# A minibinder against the Rothia acyl carrier protein

The target, acyl carrier protein from Rothia: MSLDQLKELLASYLPQGSQDLDPFSSIFDAGLDSMGAFLLLDDLAAAGYQIEFTDFVAHPTLQFLREATA

The starting binder, 83 residues long: NNSSLYSPEYQEKLKKAFKIAAEHVDENGYVDLELIEKLLREEGFSEEDIREFINILKQFDPKMLKEILEMVMPIVKAEEAAQ

In silico complex, binder last:
Amino acid sequence: MSLDQLKELLASYLPQGSQDLDPFSSIFDAGLDSMGAFLLLDDLAAAGYQIEFTDFVAHPTLQFLREATA
Amino acid sequence: NNSSLYSPEYQEKLKKAFKIAAEHVDENGYVDLELIEKLLREEGFSEEDIREFINILKQFDPKMLKEILEMVMPIVKAEEAAQ
């Protein structure tokens, strides 16, 4: 998935949206909570991308999500 | 292509580290990081791996850390039961 597709998916889980999200910064620092993380990975699973919750918590960035959904 | 980014050995090690943290987090989400470092070292983690995992824990405030670790425990238990 592209950064733009991932940002669109993330936008509803972030209190200030995803438009200014740096690809290498923690998405948790941008305001993603634990419920949002779970729902995001569930959305990605529905799109065909299985991502371990612990992998995302360890690497909580758009760069990681882009690589994991390539 | 969900799990091909990381080796099964890396994922297993990461889950063990999260399990140790979850076993030692208090009811308010506080954790003794020096104790976690000691326990990881006893399990054979390299100093680099310990530092990286401690940095992961430090990114969360206590409430968020408690929630994260509560979500991790069912995952780790399910995998242990499958072995």

The site combined the target's exposed hydrophobic residues F28, F38, F53, V57, A58 and F64 with its polar S34, E52, T54, D55 and H59. The binder's N-terminal loop lay against target F64, helix 1 crossed target T54 and A58, and helix 4 covered target S34 and F53. Helix 3 and the loop after it met target A58, V57 and F28.

All structures and binding effects here were inferred by computation, and none was observed. Each round made substitutions in the running best binder, and they were carried forward only where stated.

## The N-terminal loop and the helices beside it

Round 1 made Y6->F and M71->I, and the variant was predicted to bind more tightly than the starting design. Binder F6 kept its packing on target F64 but gave up the tyrosine's hydrogen bond to target H59 and its packing on target D55 and H59. Binder I71 retained target S34 and F53 and also reached F38. Fuller hydrophobic coverage may have helped, though neither substitution was tested alone. Both were carried forward.

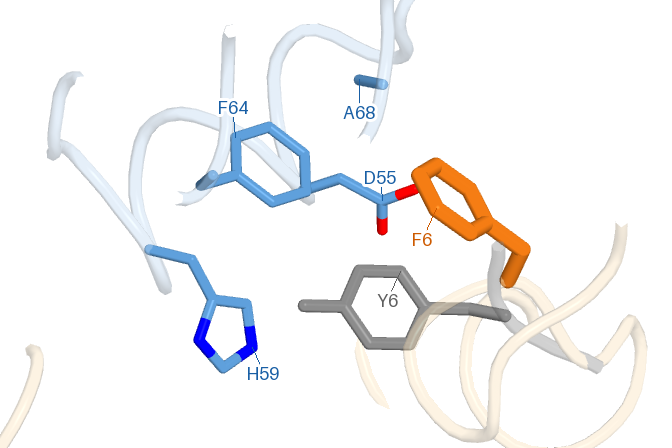
Y6->F near target D55, H59, F64 and A68, with the old side chain gray, the new one orange and target residues blue. The close-ups each come from a single predicted structure, whose polar contacts are dashed; the text counts only contacts that most of the models share.

With L5->T, F18->Y, I56->Y and E67->T in round 2, the modelled interaction was severely undermined. The original residues had packed on target F64, T54, V57 and A58 and hydrogen-bonded to target S34. The variant could not be placed reliably, so the cost of adding hydroxyls to hydrophobic contacts remained a conjecture.

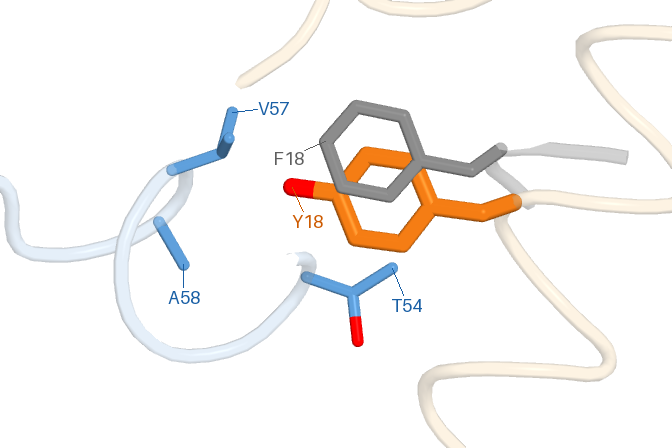
F18->Y beside target T54, V57 and A58.

Per the model, L5->P and V72->A in round 3 probably lowered affinity. Binder P5 lost the leucine's contact with target F64, and the smaller A72 kept target F53 but no longer reached T54. Binder K15 also left target T54, although I68 gained target F53. The net loss of packing may explain the result.

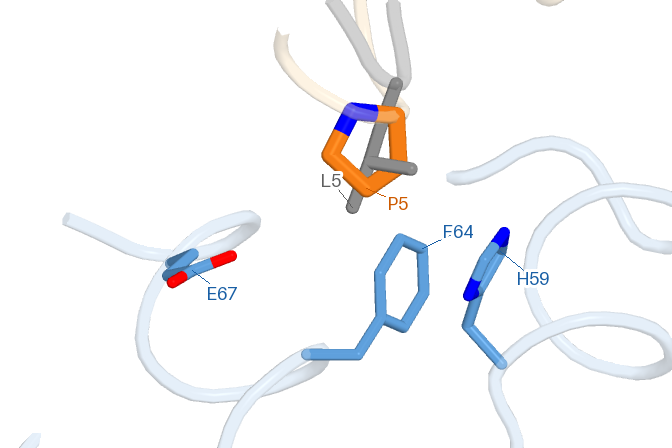
L5->P near target H59, F64 and E67.

Round 4 combined L5->Y, I56->E, Q59->I and I71->M, and was expected to bind far less tightly than the running best. No dependable arrangement emerged. Binder I56 had rested on target A58, whose methyl group offers nothing to a carboxylate, but the cause could not be isolated.

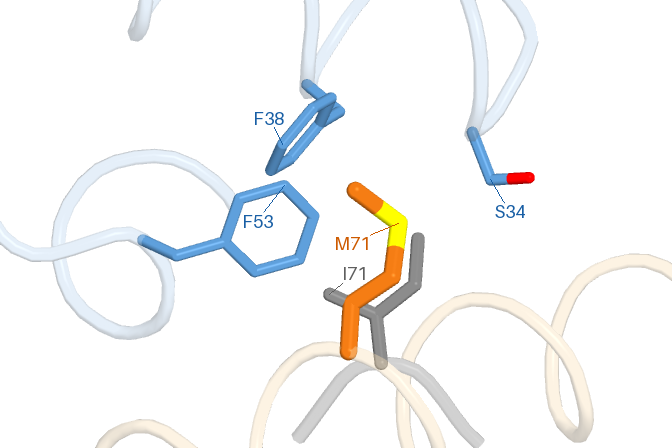
I71->M beside target S34, F38 and F53.

Once round 5 made F6->M, F18->W, E52->K and I71->T, predicted binding weakened sharply. Binder M6 touched target F64 and A68, while W18 added packing on target A58 and a hydrogen bond to the backbone of target T54. However, binder T71 kept only target F53, K52 lost a marginal contact with target H59, and binder L14, K15 and F60 each lost packing. The larger ring may have gained contacts at its neighbors' expense.

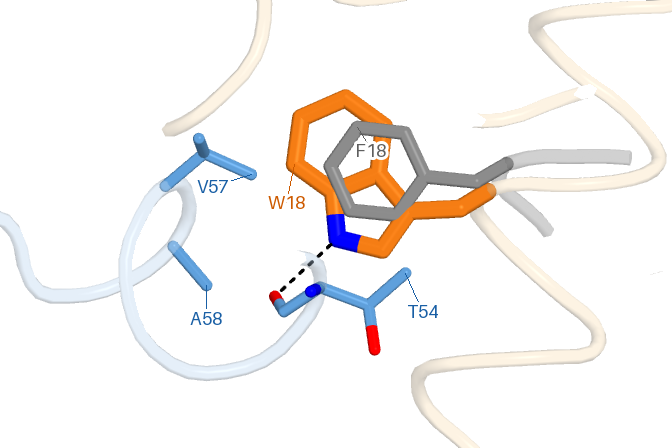
F18->W against target T54, V57 and A58.

In round 6, F6->K and E52->Q probably lowered affinity, according to the model. Neither new residue held a steady contact. Binder E52 had only grazed target H59, so the likelier cost was exchanging the ring on target F64 for a flexible, charged chain.

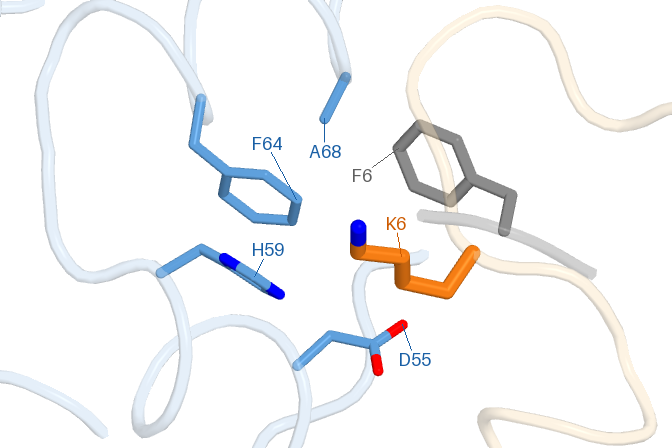
F6->K near target D55, H59, F64 and A68.

## Helix 4 and the loop leading into it

Round 7's variant, with Y10->T, E52->R, I71->L and V72->F, was predicted to bind much less tightly. Its position on the target was uncertain. Removing binder Y10's hydrogen bond to target H59 or crowding target F53 and T54 with a new ring could have contributed.

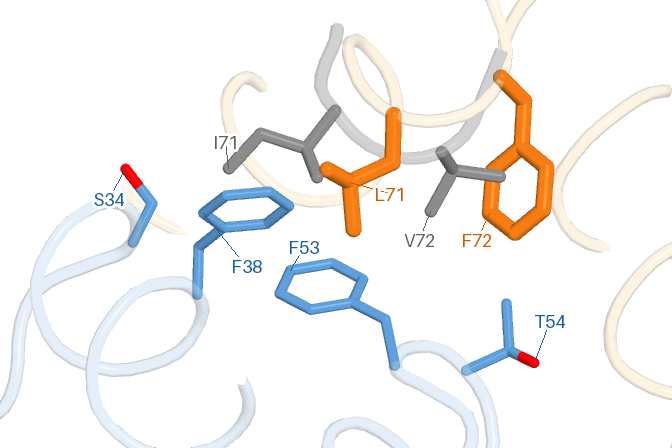
I71->L and V72->F near target S34, F38, F53 and T54, with the variant laid onto the earlier design's pose.

After Q11->K, E12->K, M64->Q and I71->Q in round 8, the computed interaction was badly weakened. Binder K11 replaced a hydrogen bond to target D55 with salt bridges to target E52 and D55, while position 12 stayed clear of the target. Binder Q64 left target D33 and S34 and only brushed F28 and L32, Q71 kept only target F53, and K15 lost its packing on target E52. The new charge pairs apparently could not make up for the lost packing.

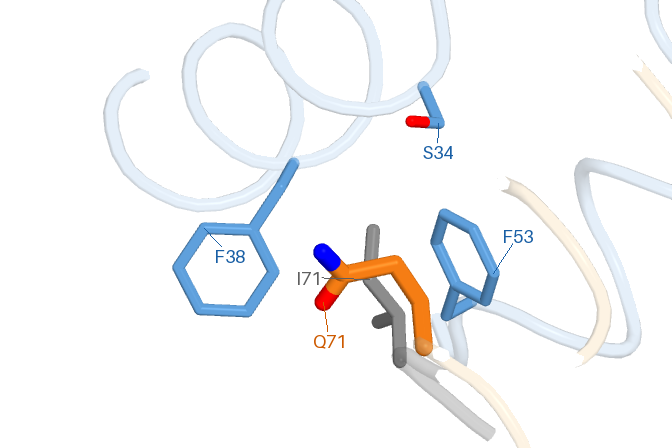
I71->Q beside target S34, F38 and F53.

Round 9 made F60->S and M64->H, which probably cut affinity steeply in the model. No trustworthy complex resulted. Binder F60 had bridged target F28 and V57, and M64 had lain on target D33 and S34. A small polar serine would be expected to leave that hydrophobic pair poorly covered.

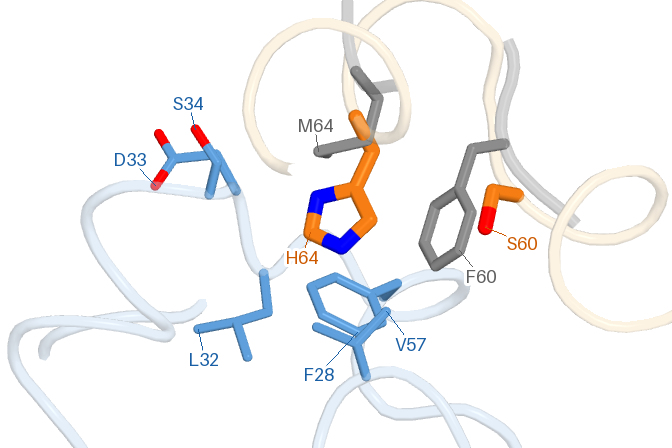
F60->S and M64->H near target F28, D33, S34 and V57, with the variant laid onto the earlier design's pose.

## Helix 1 and the N-terminus

The L14->M, F18->Y, F60->T and E67->A variant of round 10 was expected to bind far more weakly. It too lacked a credible placement. The substitutions altered the side chains covering target T54, V57, A58 and F28 and removed the group that hydrogen-bonded to target S34, leaving several possible causes.

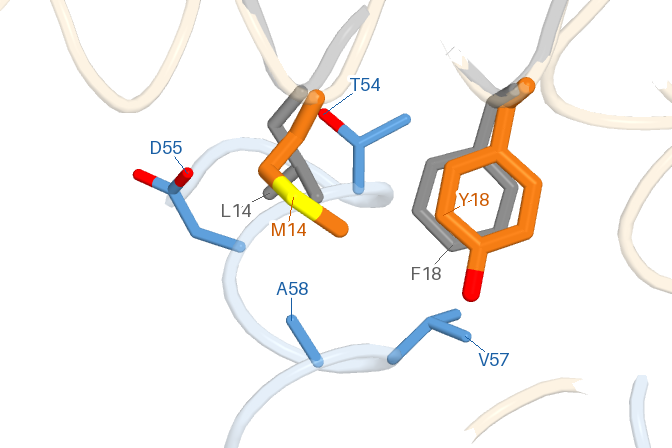
L14->M and F18->Y near target T54, D55, V57 and A58, with the variant laid onto the earlier design's pose.

With N1->S, L5->P, E70->D and M73->L in round 11, the predicted interaction was strengthened, and this variant became the running best. Binder P5 packed on target F64, E67 and A68, where leucine had met only F64. Binder S1 grazed target Q50, S3 engaged target Y49 and the Q50 backbone, and S4 hydrogen-bonded to target D55. Positions 70 and 73 remained off the interface. The same proline had held no contact in round 3, suggesting that its fit depended on the surrounding sequence.

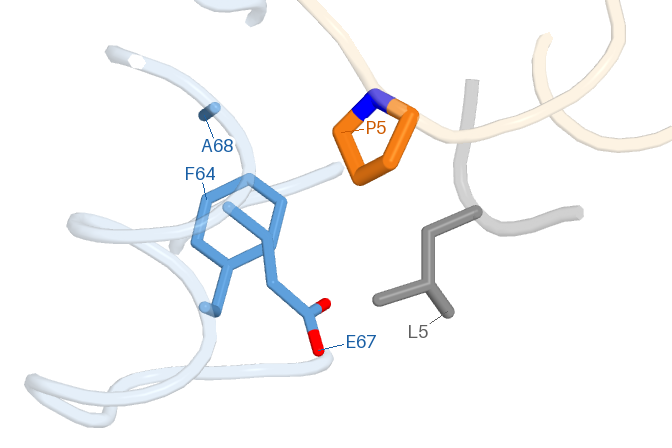
L5->P against target F64, E67 and A68, with the old binder laid onto the new pose.

Per the model, F6->M, F18->M, I56->V and I71->V in round 12 probably reduced affinity greatly. Binder F6 had by now settled on target D55, H59 and F64, but M6 kept only F64. Binder V71 lost target S34, and S3 came away from the target. Binder M18 and V56 kept their partners. Staying hydrophobic was evidently not enough, perhaps because smaller side chains filled the space less well.

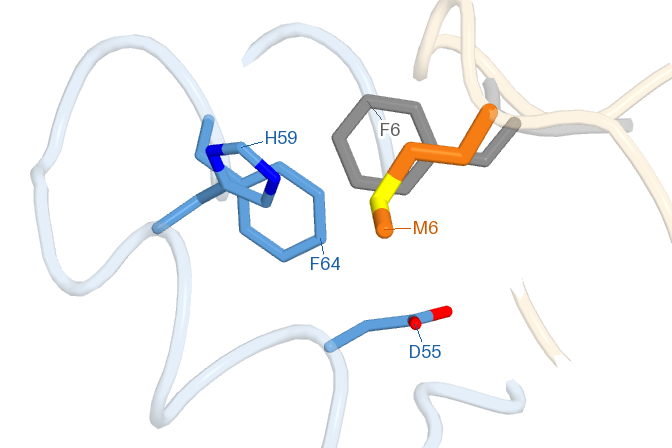
F6->M near target D55, H59 and F64.

Round 13 made L33->H and V72->A, and was predicted to bind about as well as the running best, which stayed in place. Binder position 33 made no steady contact either way. Binder A72 again kept target F53 and lost T54, and S3 detached, while L14 gained target D55 and I68 gained target F53. These gains and losses may have balanced.

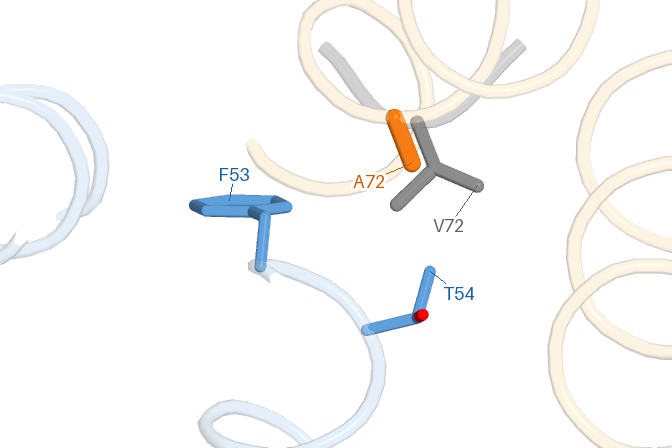
V72->A beside target F53 and T54.

Once P5->W, L14->T, K15->N and I68->V were made in round 14, modelled binding fell markedly. Binder W5 traded target A68 for H59. Binder T14 lost target A58, V68 lost target F28, and N15 exchanged the salt bridge with target E52 for a hydrogen bond to target T54. Binder S3 also let go. Extra packing by binder F6 and Y10 seemingly did not offset these losses.

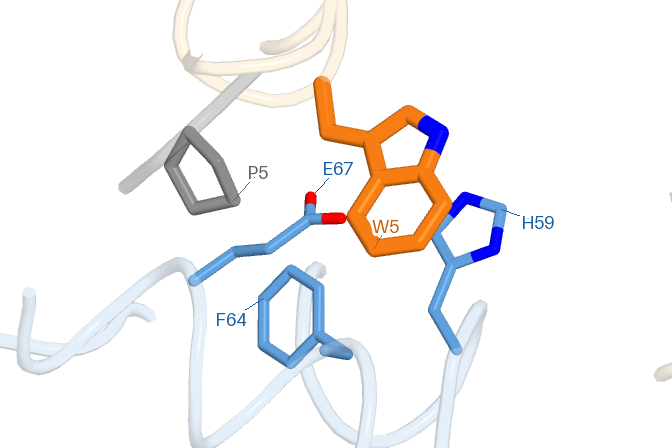
P5->W near target H59, F64 and E67, with the old binder laid onto the new pose.

## The hydrophobic patch and its edges

In round 15, S4->R, P5->V, F60->T and I71->E probably caused a large drop in computed affinity. Binder R4 lost the hydrogen bond to target D55, V5 traded target E67 and A68 for H59, and S3 detached. Binder T60 left target F28 and V57, while E71 set a charge against target F38 and F53. Those last changes plausibly outweighed new packing by binder F6 and I75.

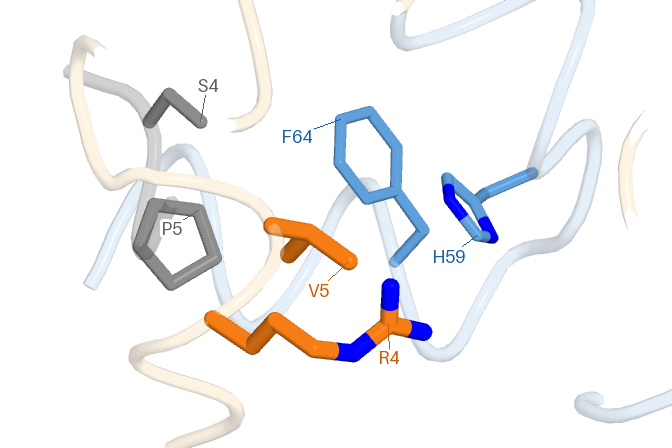
S4->R and P5->V near target H59 and F64, with the old binder laid onto the new pose.

Round 16's I56->A, F60->E, E67->Y and E79->D variant was predicted to bind far less tightly. The model found no convincing fit. Shortening binder E79 kept its negative charge, which had been close to target E52. The other substitutions disturbed the partners of target A58, F28, V57 and S34, and any could have mattered.

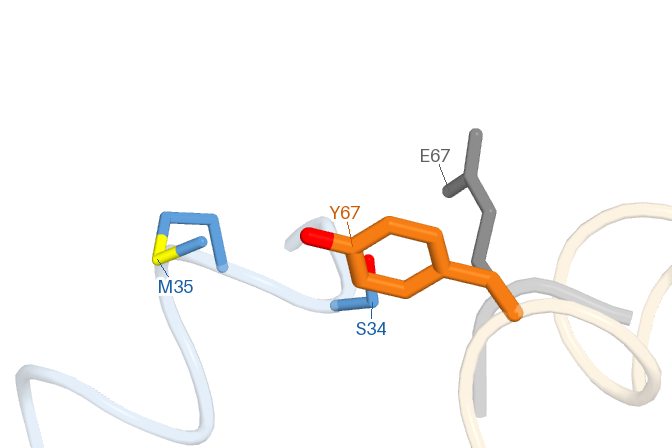
E67->Y near target S34 and M35, with the variant laid onto the earlier design's pose.

With P5->I, L14->K, F60->M and I71->L in round 17, the expected interaction was deeply undermined. The binding geometry was unresolved, so contacts could not explain the result. One suspect was the charge at binder position 14, where leucine had packed on target T54 and A58.

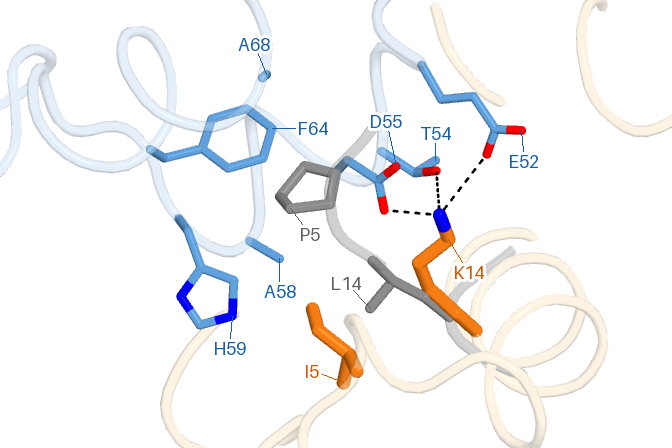
P5->I and L14->K near target T54, D55, A58, H59 and F64.

Per the model, L40->V, V72->A, P74->I and I75->L in round 18 probably boosted affinity, and all were kept. Binder L75 reached target F38 as well as F53, while A72 kept only F53. Binder I56 gained target V57, I68 gained target S34, and M64 shifted from target S34 to F28, although S3 lost some of its hold. Binder positions 40 and 74 stayed off the interface, but replacing a proline may have regularized helix 4 and helped it seat.

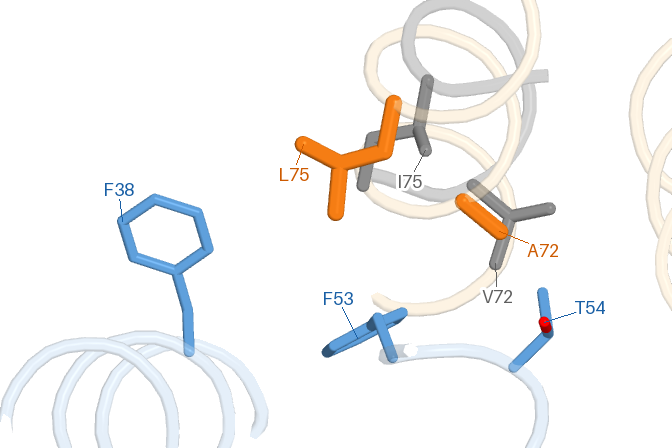
V72->A and I75->L against target F38, F53 and T54.

## The resulting interface

The round 18 design was the best overall, with a confidently modelled interface and far stronger predicted binding than the start.

Its sequence: SNSSPFSPEYQEKLKKAFKIAAEHVDENGYVDLELIEKLVREEGFSEEDIREFINILKQFDPKMLKEILDIALILVKAEEAAQ

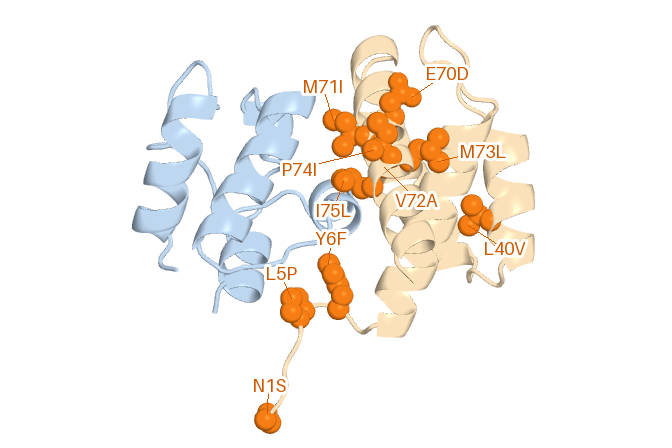
The whole final complex, with the target pale blue, the binder pale orange and side chains that differ from the start as orange spheres.

The predictions favored broad hydrophobic cover of target F28, F38, F53 and V57, supplied by binder F60, M64, I68, I71 and L75, with alanine sufficient at position 72. Binder L14, F18 and I56 extended that cover across target T54, V57 and A58. At target F64, they favored an aromatic ring at binder position 6, with proline at 5 in a suitable context.

Around the edge, the favored design kept hydrogen bonds from binder Y10, Q11 and E67 to target H59, D55 and S34, respectively, and a salt bridge from binder K15 to target E52. Binder E79's like-charge approach to target E52 remained unresolved.

The predictions argued against polar or charged residues at binder positions 14, 60 and 71, against giving up the rings at 6, 18 and 60, and against trading packing for salt bridges. Because substitutions always came in groups, these were patterns across variants rather than proven effects of single residues.